# Side-chain swaps in a nanobody designed against a FeoC domain protein

The target is a bacterial HTH-type transcriptional regulator, a FeoC domain-containing protein.

Target sequence: MILSELRDYLKQQHRLSLLDMANHFDTNADALRGMLSKWVSKGKVKRIDMGASCGTSCCKCDPAMTEIYEWLDNT

Starting nanobody (numbered sequentially along the chain): QVQLQESGGGSVQAGGSLRLSCVASGSISSIDGRDWYRQAPGKQRELVAGISSDGRTFYGDFVKGRFTISRDNAKNTVYLQMDSLKPEDTAVYYCAALVRVGSNKYEAYWGHGTQVTVSS

Backbone model:
């Protein structure tokens, strides 16, 4: 999996869960998280944690689906 | 503290329309975006639509132009207009507020959900 392919996919889709990206690229979620975290620190991507404020346990079936990344266009 | 109230759910026939509302109250200045998710029985919660603070909108692939998210900032309300509803759209629809907790990091605060049922 090439880093530019990950960027282009997320840029095109705008907002994806970590699980969506892992399934699309058939790649380990932890490896993707590492790559995405660098873009978060550089302000290219938002990281959104959906599970921390779910209010119920139903959101915790797969941690990778609770991590959402949104591409920040030209900001 | 952010509080969310969903409304507008109910039962409709296939091909029908519903408009969901999500009113935010409390510490609303900390909200960066508002999303709609849905969860059908036996499935994981999935993104339906979202609107960011800059007004940009996002839709899940299954929406295919049938739903429209919009915002009324004066009322702190986000709407989801659902047209051409199909039985597979049957789910509990949740509003989520995206609250800033760090540099480019956000957490979701969820409403209680509103049931949408589409009959064939």
């Amino acid at each position: 999996m090439i880093l530019s392919e990950l960027r282009d996919y997320l840029k095109q889709q705008h907002r994806l869960s970590l699980l969506d990206m892992a399934n699309h690229f058939d790649t380990n979620a932890d490896a993707l998280r590492g790559m995405l975290s660098k873009w978060v620190s550089k302000g290219k991507v938002k990281r959104i944690d959906m599970g921390a404020s779910c209010g119920t346990s139903c959101c915790k079936c797969d941690p990778a689906m609770t991590e959402i990344y949104e591409w920040l266009d030209n900001t | 503290q952010v509080q969310l109230q969903e409304s507008g759910g109910g039962s409709v026939q296939a091909g029908g329309s519903l408009r969901l509302s999500c009113v935010a109250s409390g510490s609303i200045s900390s909200i960066d975006g508002r999303d709609w998710y849905r969860q059908a029985p036996g499935k994981q919660r999935e993104l339906v639509a979202g609107i960011s603070s800059d007004g940009r909108t996002f839709y899940g692939d299954f929406v295919k132009g049938r739903f429209t998210i919009s915002r009324d900032n004066a009322k702190n309300t986000v709407y989801l207009q659902m047209d051409s509803l199909k039985p597979e759209d049957t789910a509990v629809y949740y509003c989520a507020a995206l609250v800033r907790v760090g540099s480019n990091k956000y957490e979701a605060y969820w409403g209680h959900g509103t049931q949408v049922t589409v009959s064939s």

All structures, and all gains, losses and neutral effects described here, are computational estimates rather than measurements.

## Round 1: R56→T/E107→F/A108→I

The binder's R56, in CDR2, forms a salt bridge with target D73. In CDR3, E107 sits near the like-charged target D49, while A108 hydrogen-bonds through its backbone to target D49 and S53 and contacts M50.

Together, these swaps lower predicted affinity, and the starting design remains the baseline. The variant cannot be placed reliably on the target. Losing the charge at 56 may contribute, but no swap is isolated.

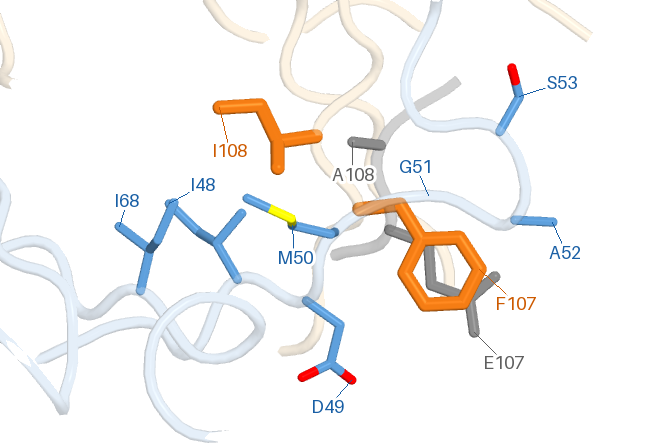
A108→I and E107→F near target I48, D49 and M50, with old side chains gray, new ones orange and target residues blue. Only one of the repeated predictions is pictured each time, with dashes for its possible hydrogen bonds; the text follows the consensus of the predictions, so the two can differ.

## Round 2: S103→M/N104→D/A108→G

In CDR3, S103 grazes target V40, and N104 hydrogen-bonds to the backbones of target V40 and R47 and touches K46. A108 lies against target M50.

Predicted binding is essentially unchanged, so the baseline stays. Neither M103 nor D104 holds a lasting contact, and G108 loses target M50 but keeps its backbone bonds. The original side chains seem to contribute little.

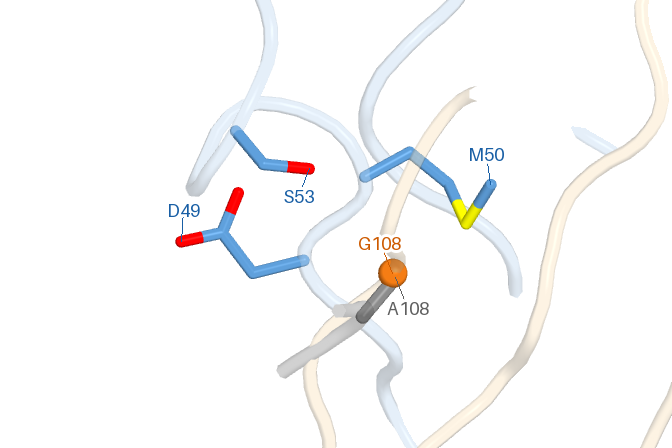
A108→G beside target D49, M50 and S53.

## Round 3: D35→N/R56→S/L98→P

D35 in CDR1 pairs with target R15, R56 pairs with target D73, and L98 in CDR3 rests on target I48 and M50.

Predicted affinity is severely compromised, and the swaps are dropped. No dependable binding mode emerges. The swaps remove charge pairing, and proline may also distort the base of CDR3.

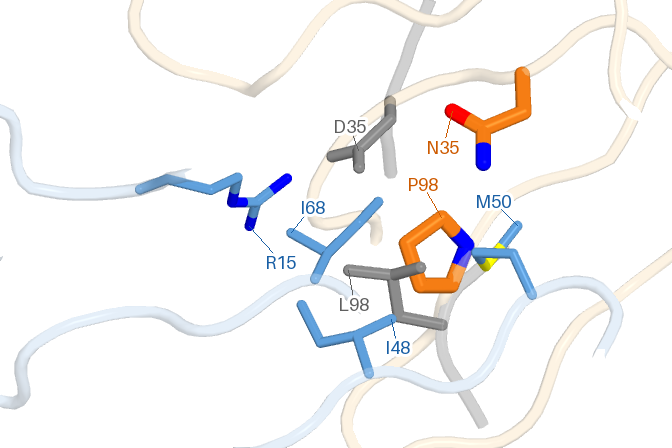
L98→P and D35→N with target R15, I48 and M50.

## Round 4: G50→Q/F58→T

In the binder's CDR2, G50 only brushes target R15, while F58 lies against target R15 and E70.

In silico, the pair should leave affinity about the same, and it is not adopted. Q50 contacts and hydrogen-bonds to target R15, whereas T58 just reaches target H14, and binder L98 loses target M50. The new bond may offset the missing ring.

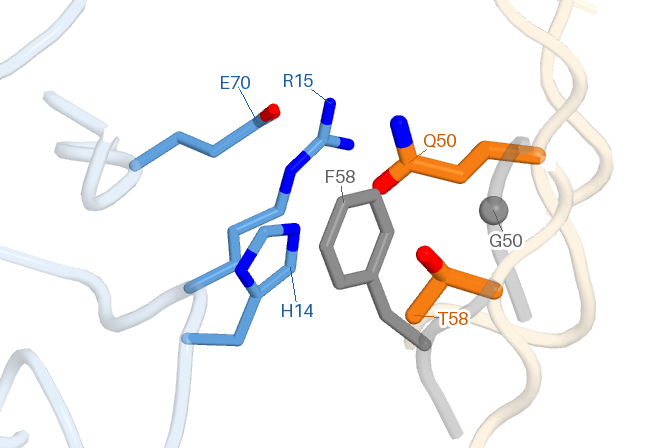
F58→T and G50→Q near target H14, R15 and E70.

## Round 5: D54→Q/K105→Y/A108→L

The binder's D54, in CDR2, has no stable contact. K105 touches target V40, and A108 bonds to the target backbone beside M50.

With these swaps, modelled binding appears enhanced, and the variant becomes the baseline. Y105 spans target V40 and R47. L108 contacts target I48 and M50 while keeping the backbone bond to D49. Framework R45 picks up target M50 as L98 loses it. Since Q54 stays unengaged, the gain probably comes from the larger nonpolar surfaces in CDR3.

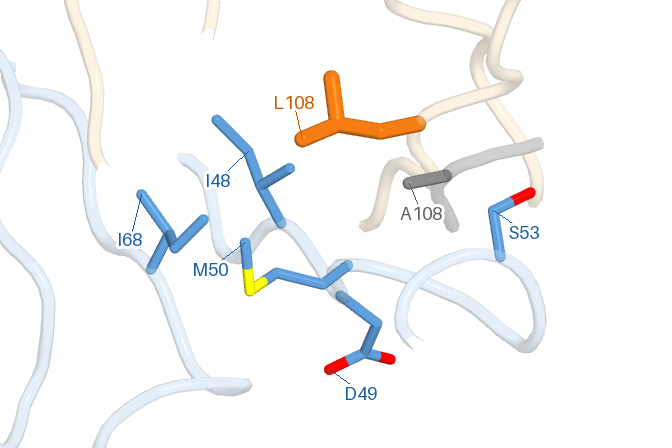
A108→L among target I48, D49, M50 and I68.

## Round 6: V99→M/S103→P/N104→G

In the baseline's CDR3, V99 and S103 make no persistent contact, and N104 hydrogen-bonds to the backbones of target V40 and R47.

The model estimates that the swaps boost binding, and they are carried forward. G104 keeps only the bond to R47, M99 and P103 stay off the target, and framework Y37 gains a hydrogen bond to target R15. These contacts hardly explain the gain, though proline followed by glycine may favor a suitable turn.

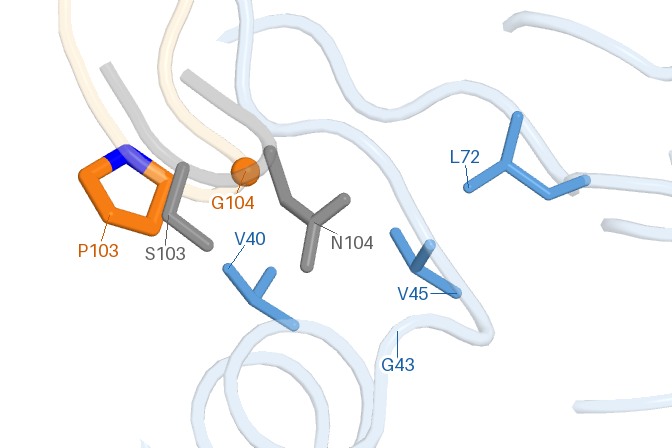
N104→G and S103→P near target V40, G43 and V45.

## Round 7: D35→K/Y106→W

D35 forms a salt bridge with target R15. Y106 in CDR3 lies against target K46 and I48 and pairs its backbone with R47 and D49.

The effect on this binder is a steep fall in predicted affinity, so the baseline stands. The complex is too uncertain to assign contacts. Lysine would repel target R15, and tryptophan may crowd the paired backbones.

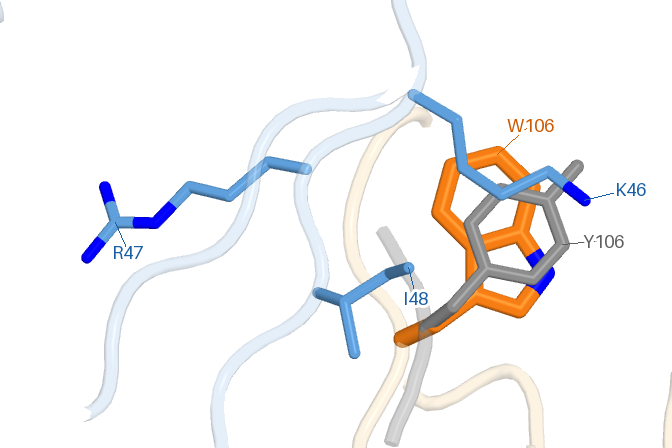
Y106→W beside target K46, R47 and I48.

## Round 8: F58→V/L108→F

F58 now rests on target H14 and R15, and L108 on target I48 and M50.

Computed binding is reduced, and neither swap is kept. V58 reaches only target H14, and framework L47 also loses target R15. F108 retains the leucine's contacts, and binder E107 no longer sits close to target D49. Poorer coverage of R15 is a likely cost, although the rigid ring at 108 may also fit less well.

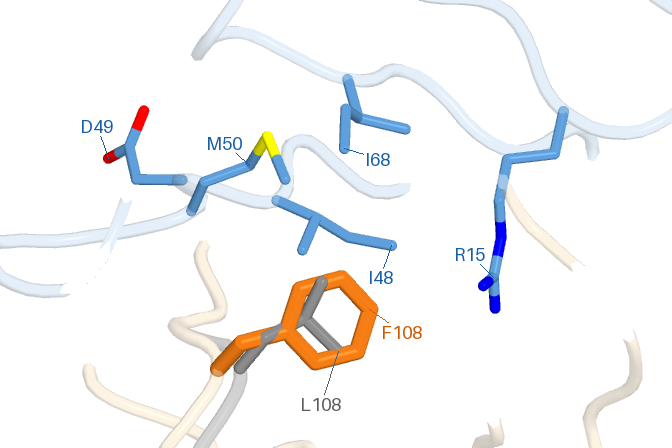
L108→F with target I48, M50 and I68.

## Round 9: G104→F/Y106→K/L108→N

All these CDR3 residues bond to the backbone of the target strand at R47 or D49. Y106 and L108 also cover target K46, I48 and M50.

Predicted affinity is badly compromised, and the variant is set aside. It finds no credible placement. Lysine would face target K46, asparagine suits a hydrophobic patch poorly, and phenylalanine may strain the turn.

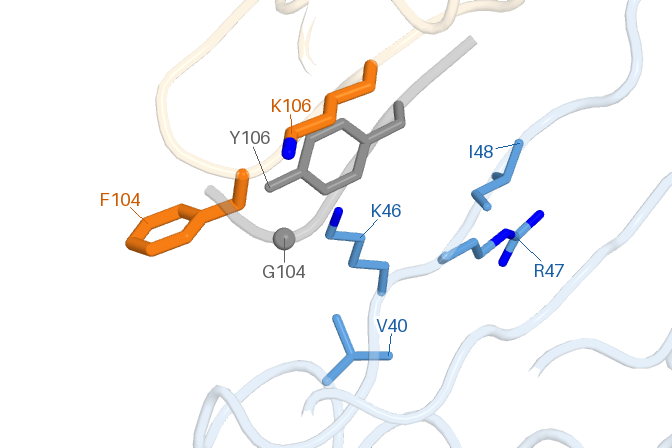
Y106→K and G104→F near target V40, K46, R47 and I48, with the variant superimposed on the baseline's pose.

## Round 10: Q54→D/Y105→K/L108→A

These swaps reverse round 5. The binder's Q54 is unengaged, Y105 contacts target V40 and R47, and L108 contacts target I48 and M50.

In silico, the reversal should lower affinity sharply, and the baseline is retained. D54 is equally unengaged, K105 scarcely meets target R47, and A108 loses target I48. Framework Y37 and L47 lose target R15, though Y37 gains M50. This supports the value of Y105 and L108 without separating them.

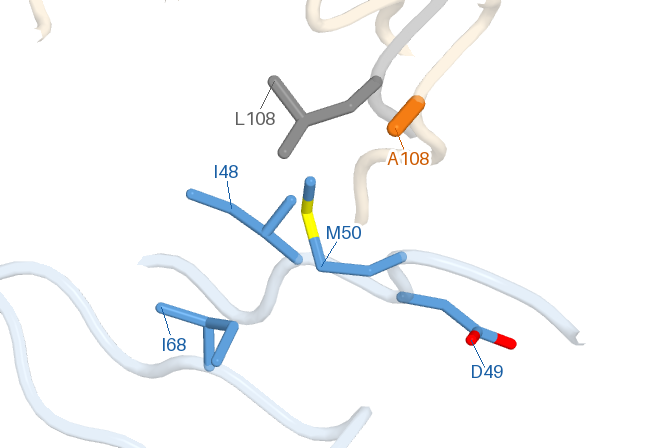
L108→A beside target I48, D49 and M50.

## Round 11: S52→T/E107→R

The binder's S52, in CDR2, has no steady partner in this baseline. E107 still holds a negative charge close to target D49.

With this pair, modelled binding appears stronger, giving a new baseline. R107 forms a salt bridge with target D49, while T52 only skims target H14 and E70. Turning repulsion into attraction is the likelier source of the gain.

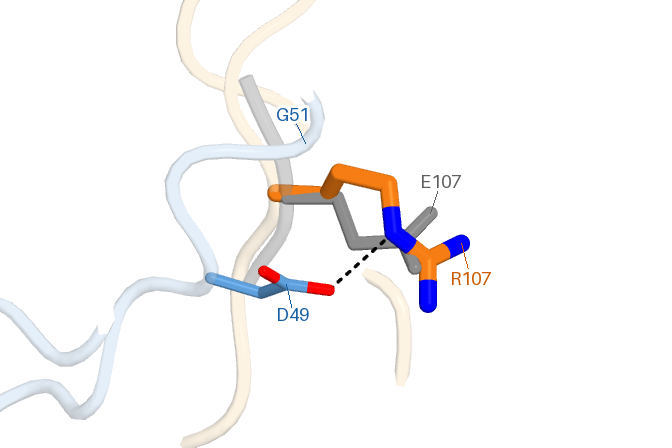
E107→R near target D49 and G51.

## Round 12: R56→T/Y106→F/L108→R

R56 now contacts and hydrogen-bonds to target H14 as well as pairing with D73. Y106 and L108 flank target I48.

The model estimates greatly diminished binding, and the swaps are discarded. The binder's position is unresolved. Threonine cannot supply the salt bridge, and arginine puts a charge against a hydrophobic patch, so the lost hydroxyl at 106 need not be responsible.

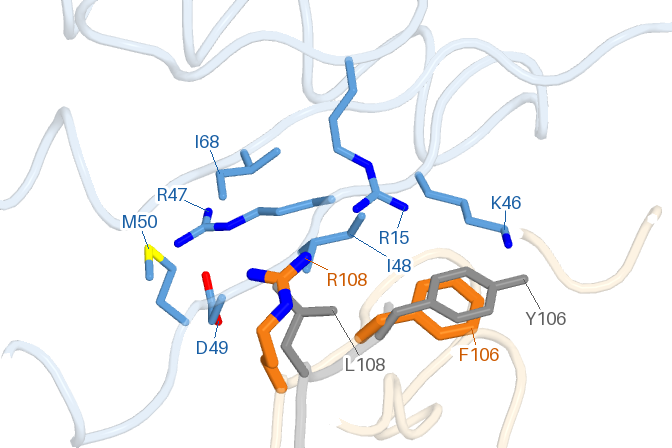
L108→R and Y106→F with target K46, I48, D49 and M50.

## Round 13: F58→D/G104→K/L108→N

F58 covers target H14 and R15, G104 bonds to the backbone of target R47, and L108 lies against target I48 and M50.

Here the swaps cut predicted affinity heavily, leaving the baseline in place. No trustworthy complex results. As in round 9, the glycine and leucine go together, so a disturbed turn and lost nonpolar contact are both plausible causes, as is the missing ring at 58.

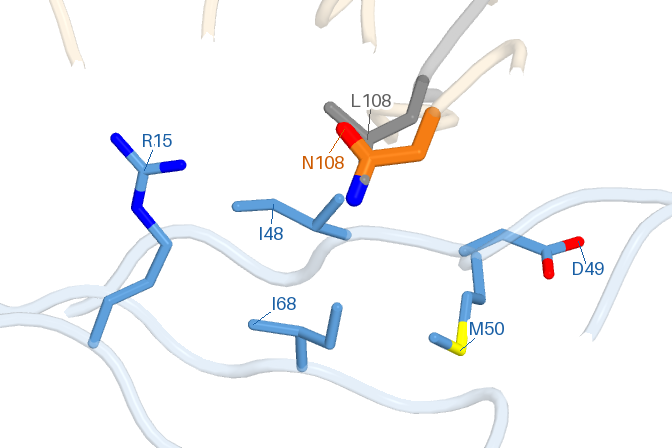
L108→N among target I48, M50 and I68.

## Round 14: D35→L/F58→P/Y106→F

D35 and F58 both engage target R15, and F58 also touches H14. Y106 runs along target K46 to D49.

Predicted binding is much reduced, and the variant is not kept. L35 and P58 disengage, and binder Y37 loses its bond to target R15. F106 preserves the tyrosine's contacts, which points to the abandoned R15 site as the main cost.

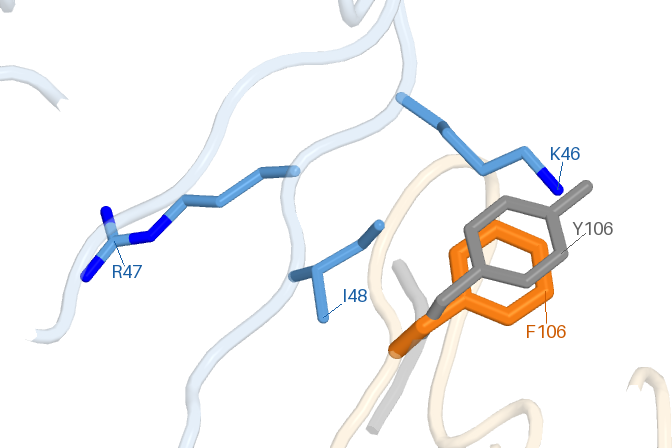
Y106→F beside target K46, R47 and I48.

## Round 15: R56→P/F58→W/R107→A

R56 engages target H14 and D73, F58 rests on target H14 and R15, and R107 pairs with target D49.

Computed affinity is strongly compromised, so the baseline holds. P56 has no lasting contact, W58 keeps only target H14, and A107 hardly reaches target D49. Binder Y37 again loses target R15. The missing salt bridges probably account for much of the drop.

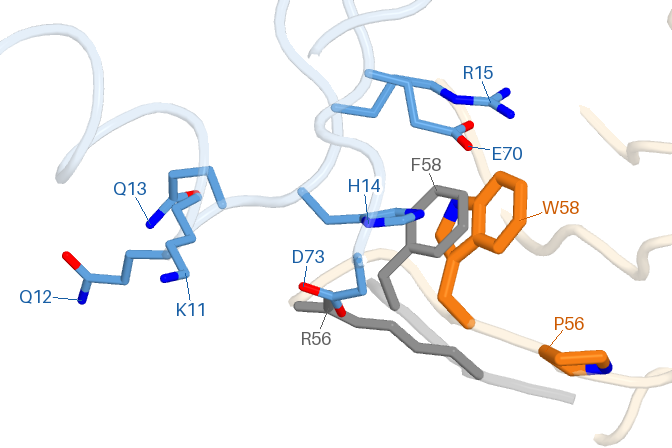
F58→W and R56→P near target H14, R15, E70 and D73.

## Round 16: F58→S/L98→D/Y106→R

F58 contacts target H14 and R15, L98 contacts target I48, and Y106 contacts target K46 and I48.

In silico, these swaps should lower affinity greatly, and they are rejected. The model cannot settle on a binding mode. Charges now surround the hydrophobic target I48, with arginine also next to K46, which plausibly disrupts the fit.

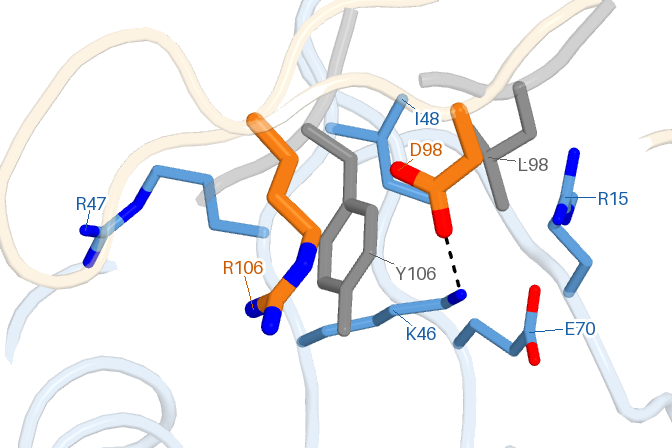
Y106→R and L98→D with target R15, K46, R47 and I48.

## Round 17: D32→T/F58→Y/L108→Q

D32 in CDR1 forms a salt bridge with target K46. F58 lies on target H14 and R15, and L108 on target I48 and M50.

With these swaps, modelled binding appears far weaker, and the baseline stays. T32 loses its partner. Y58 keeps the ring contacts and adds a hydrogen bond to target R15, while Q108 touches the same residues as leucine. The lost salt bridge and a polar amide against nonpolar side chains are the likely costs.

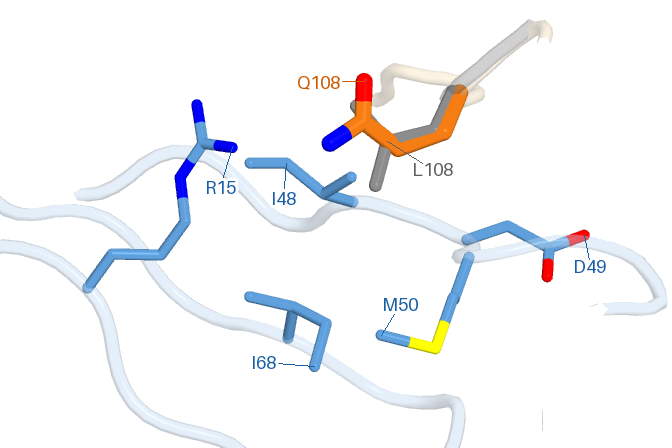
L108→Q beside target I48, D49 and M50.

## Round 18: F58→L/Y105→R

F58 spans target H14 and R15, and Y105 leans on target R47.

The model estimates that the pair diminishes binding, and it is not retained. L58 keeps only target H14, and R105 brings a positive charge close to target R47. Binder R107 gains contact with target D49 and G51, apparently too little to offset the repulsion and the uncovered R15.

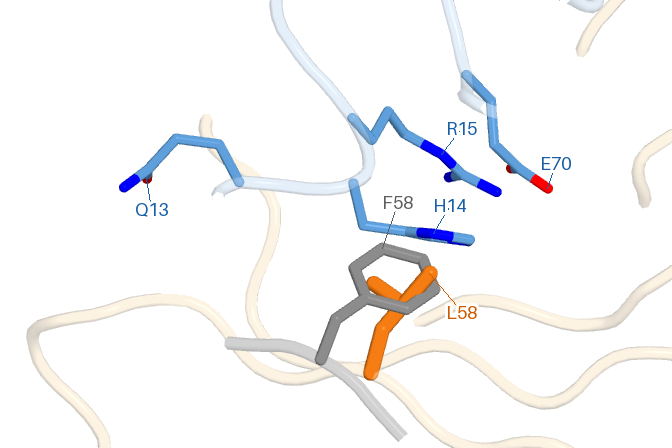
F58→L near target H14, R15 and E70.

## Round 19: R56→T/F58→Y/Y106→V

R56 engages target H14 and D73, F58 covers target H14 and R15, and Y106 lies along target K46 to D49.

The result is a large drop in predicted affinity, and the baseline is unchanged. T56 disengages, Y58 adds a hydrogen bond to target R15, and the smaller V106 keeps the same partners. Framework Q39 gains target G55, but L98 loses target I48 and R107 its salt bridge. Lost charge pairing and thinner coverage of I48 probably dominate.

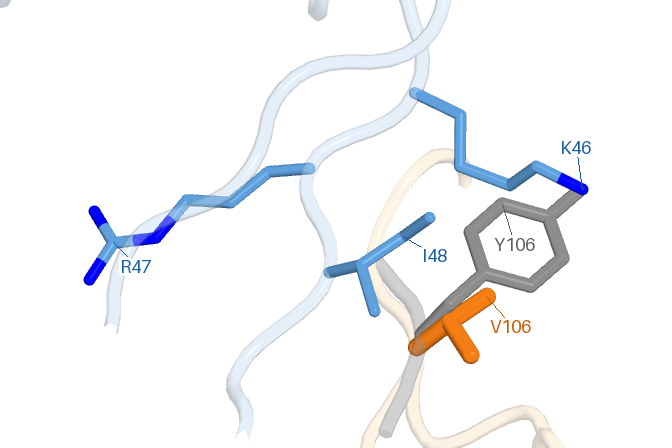
Y106→V with target K46, R47 and I48.

## The best design

The best design comes from round 11 and carries S52→T/D54→Q/V99→M/S103→P/N104→G/Y105 in place of K105/E107→R/A108→L. It is predicted to bind far better than the starting nanobody, with moderate confidence in the interface.

Final sequence: QVQLQESGGGSVQAGGSLRLSCVASGSISSIDGRDWYRQAPGKQRELVAGITSQGRTFYGDFVKGRFTISRDNAKNTVYLQMDSLKPEDTAVYYCAALMRVGPGYYRLYWGHGTQVTVSS

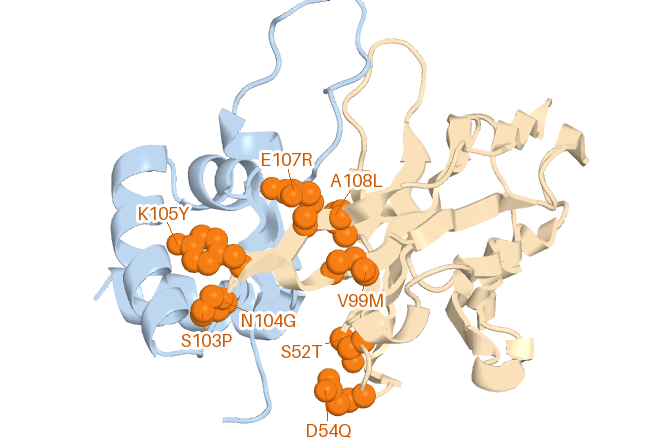
The whole final complex, with the target pale blue, the binder pale orange and side chains that differ from the start as orange spheres.

## What the target wants from a binder

The predictions favor a CDR3 whose backbone pairs with target R47 and D49 through binder positions 104, 106 and 108, perhaps helped by a proline-glycine turn. Target I48 and M50 suit nonpolar or aromatic partners: L98, Y106, L108 and framework W110. Target R47 suits tyrosine at 105, and target D49 suits arginine at 107.

Around this core, the predictions favor complementary charges: binder D32 for target K46, D35 for R15, and R56 for D73. Phenylalanine at 58 covers target H14 and R15, although threonine is tolerated in the starting design when paired with Q50.

They disfavor removing those salt bridges, placing like charges beside target R15, K46, R47 or D49, and putting polar or charged side chains at 98 or 108. Because every round combines swaps, these preferences for individual positions remain inferences.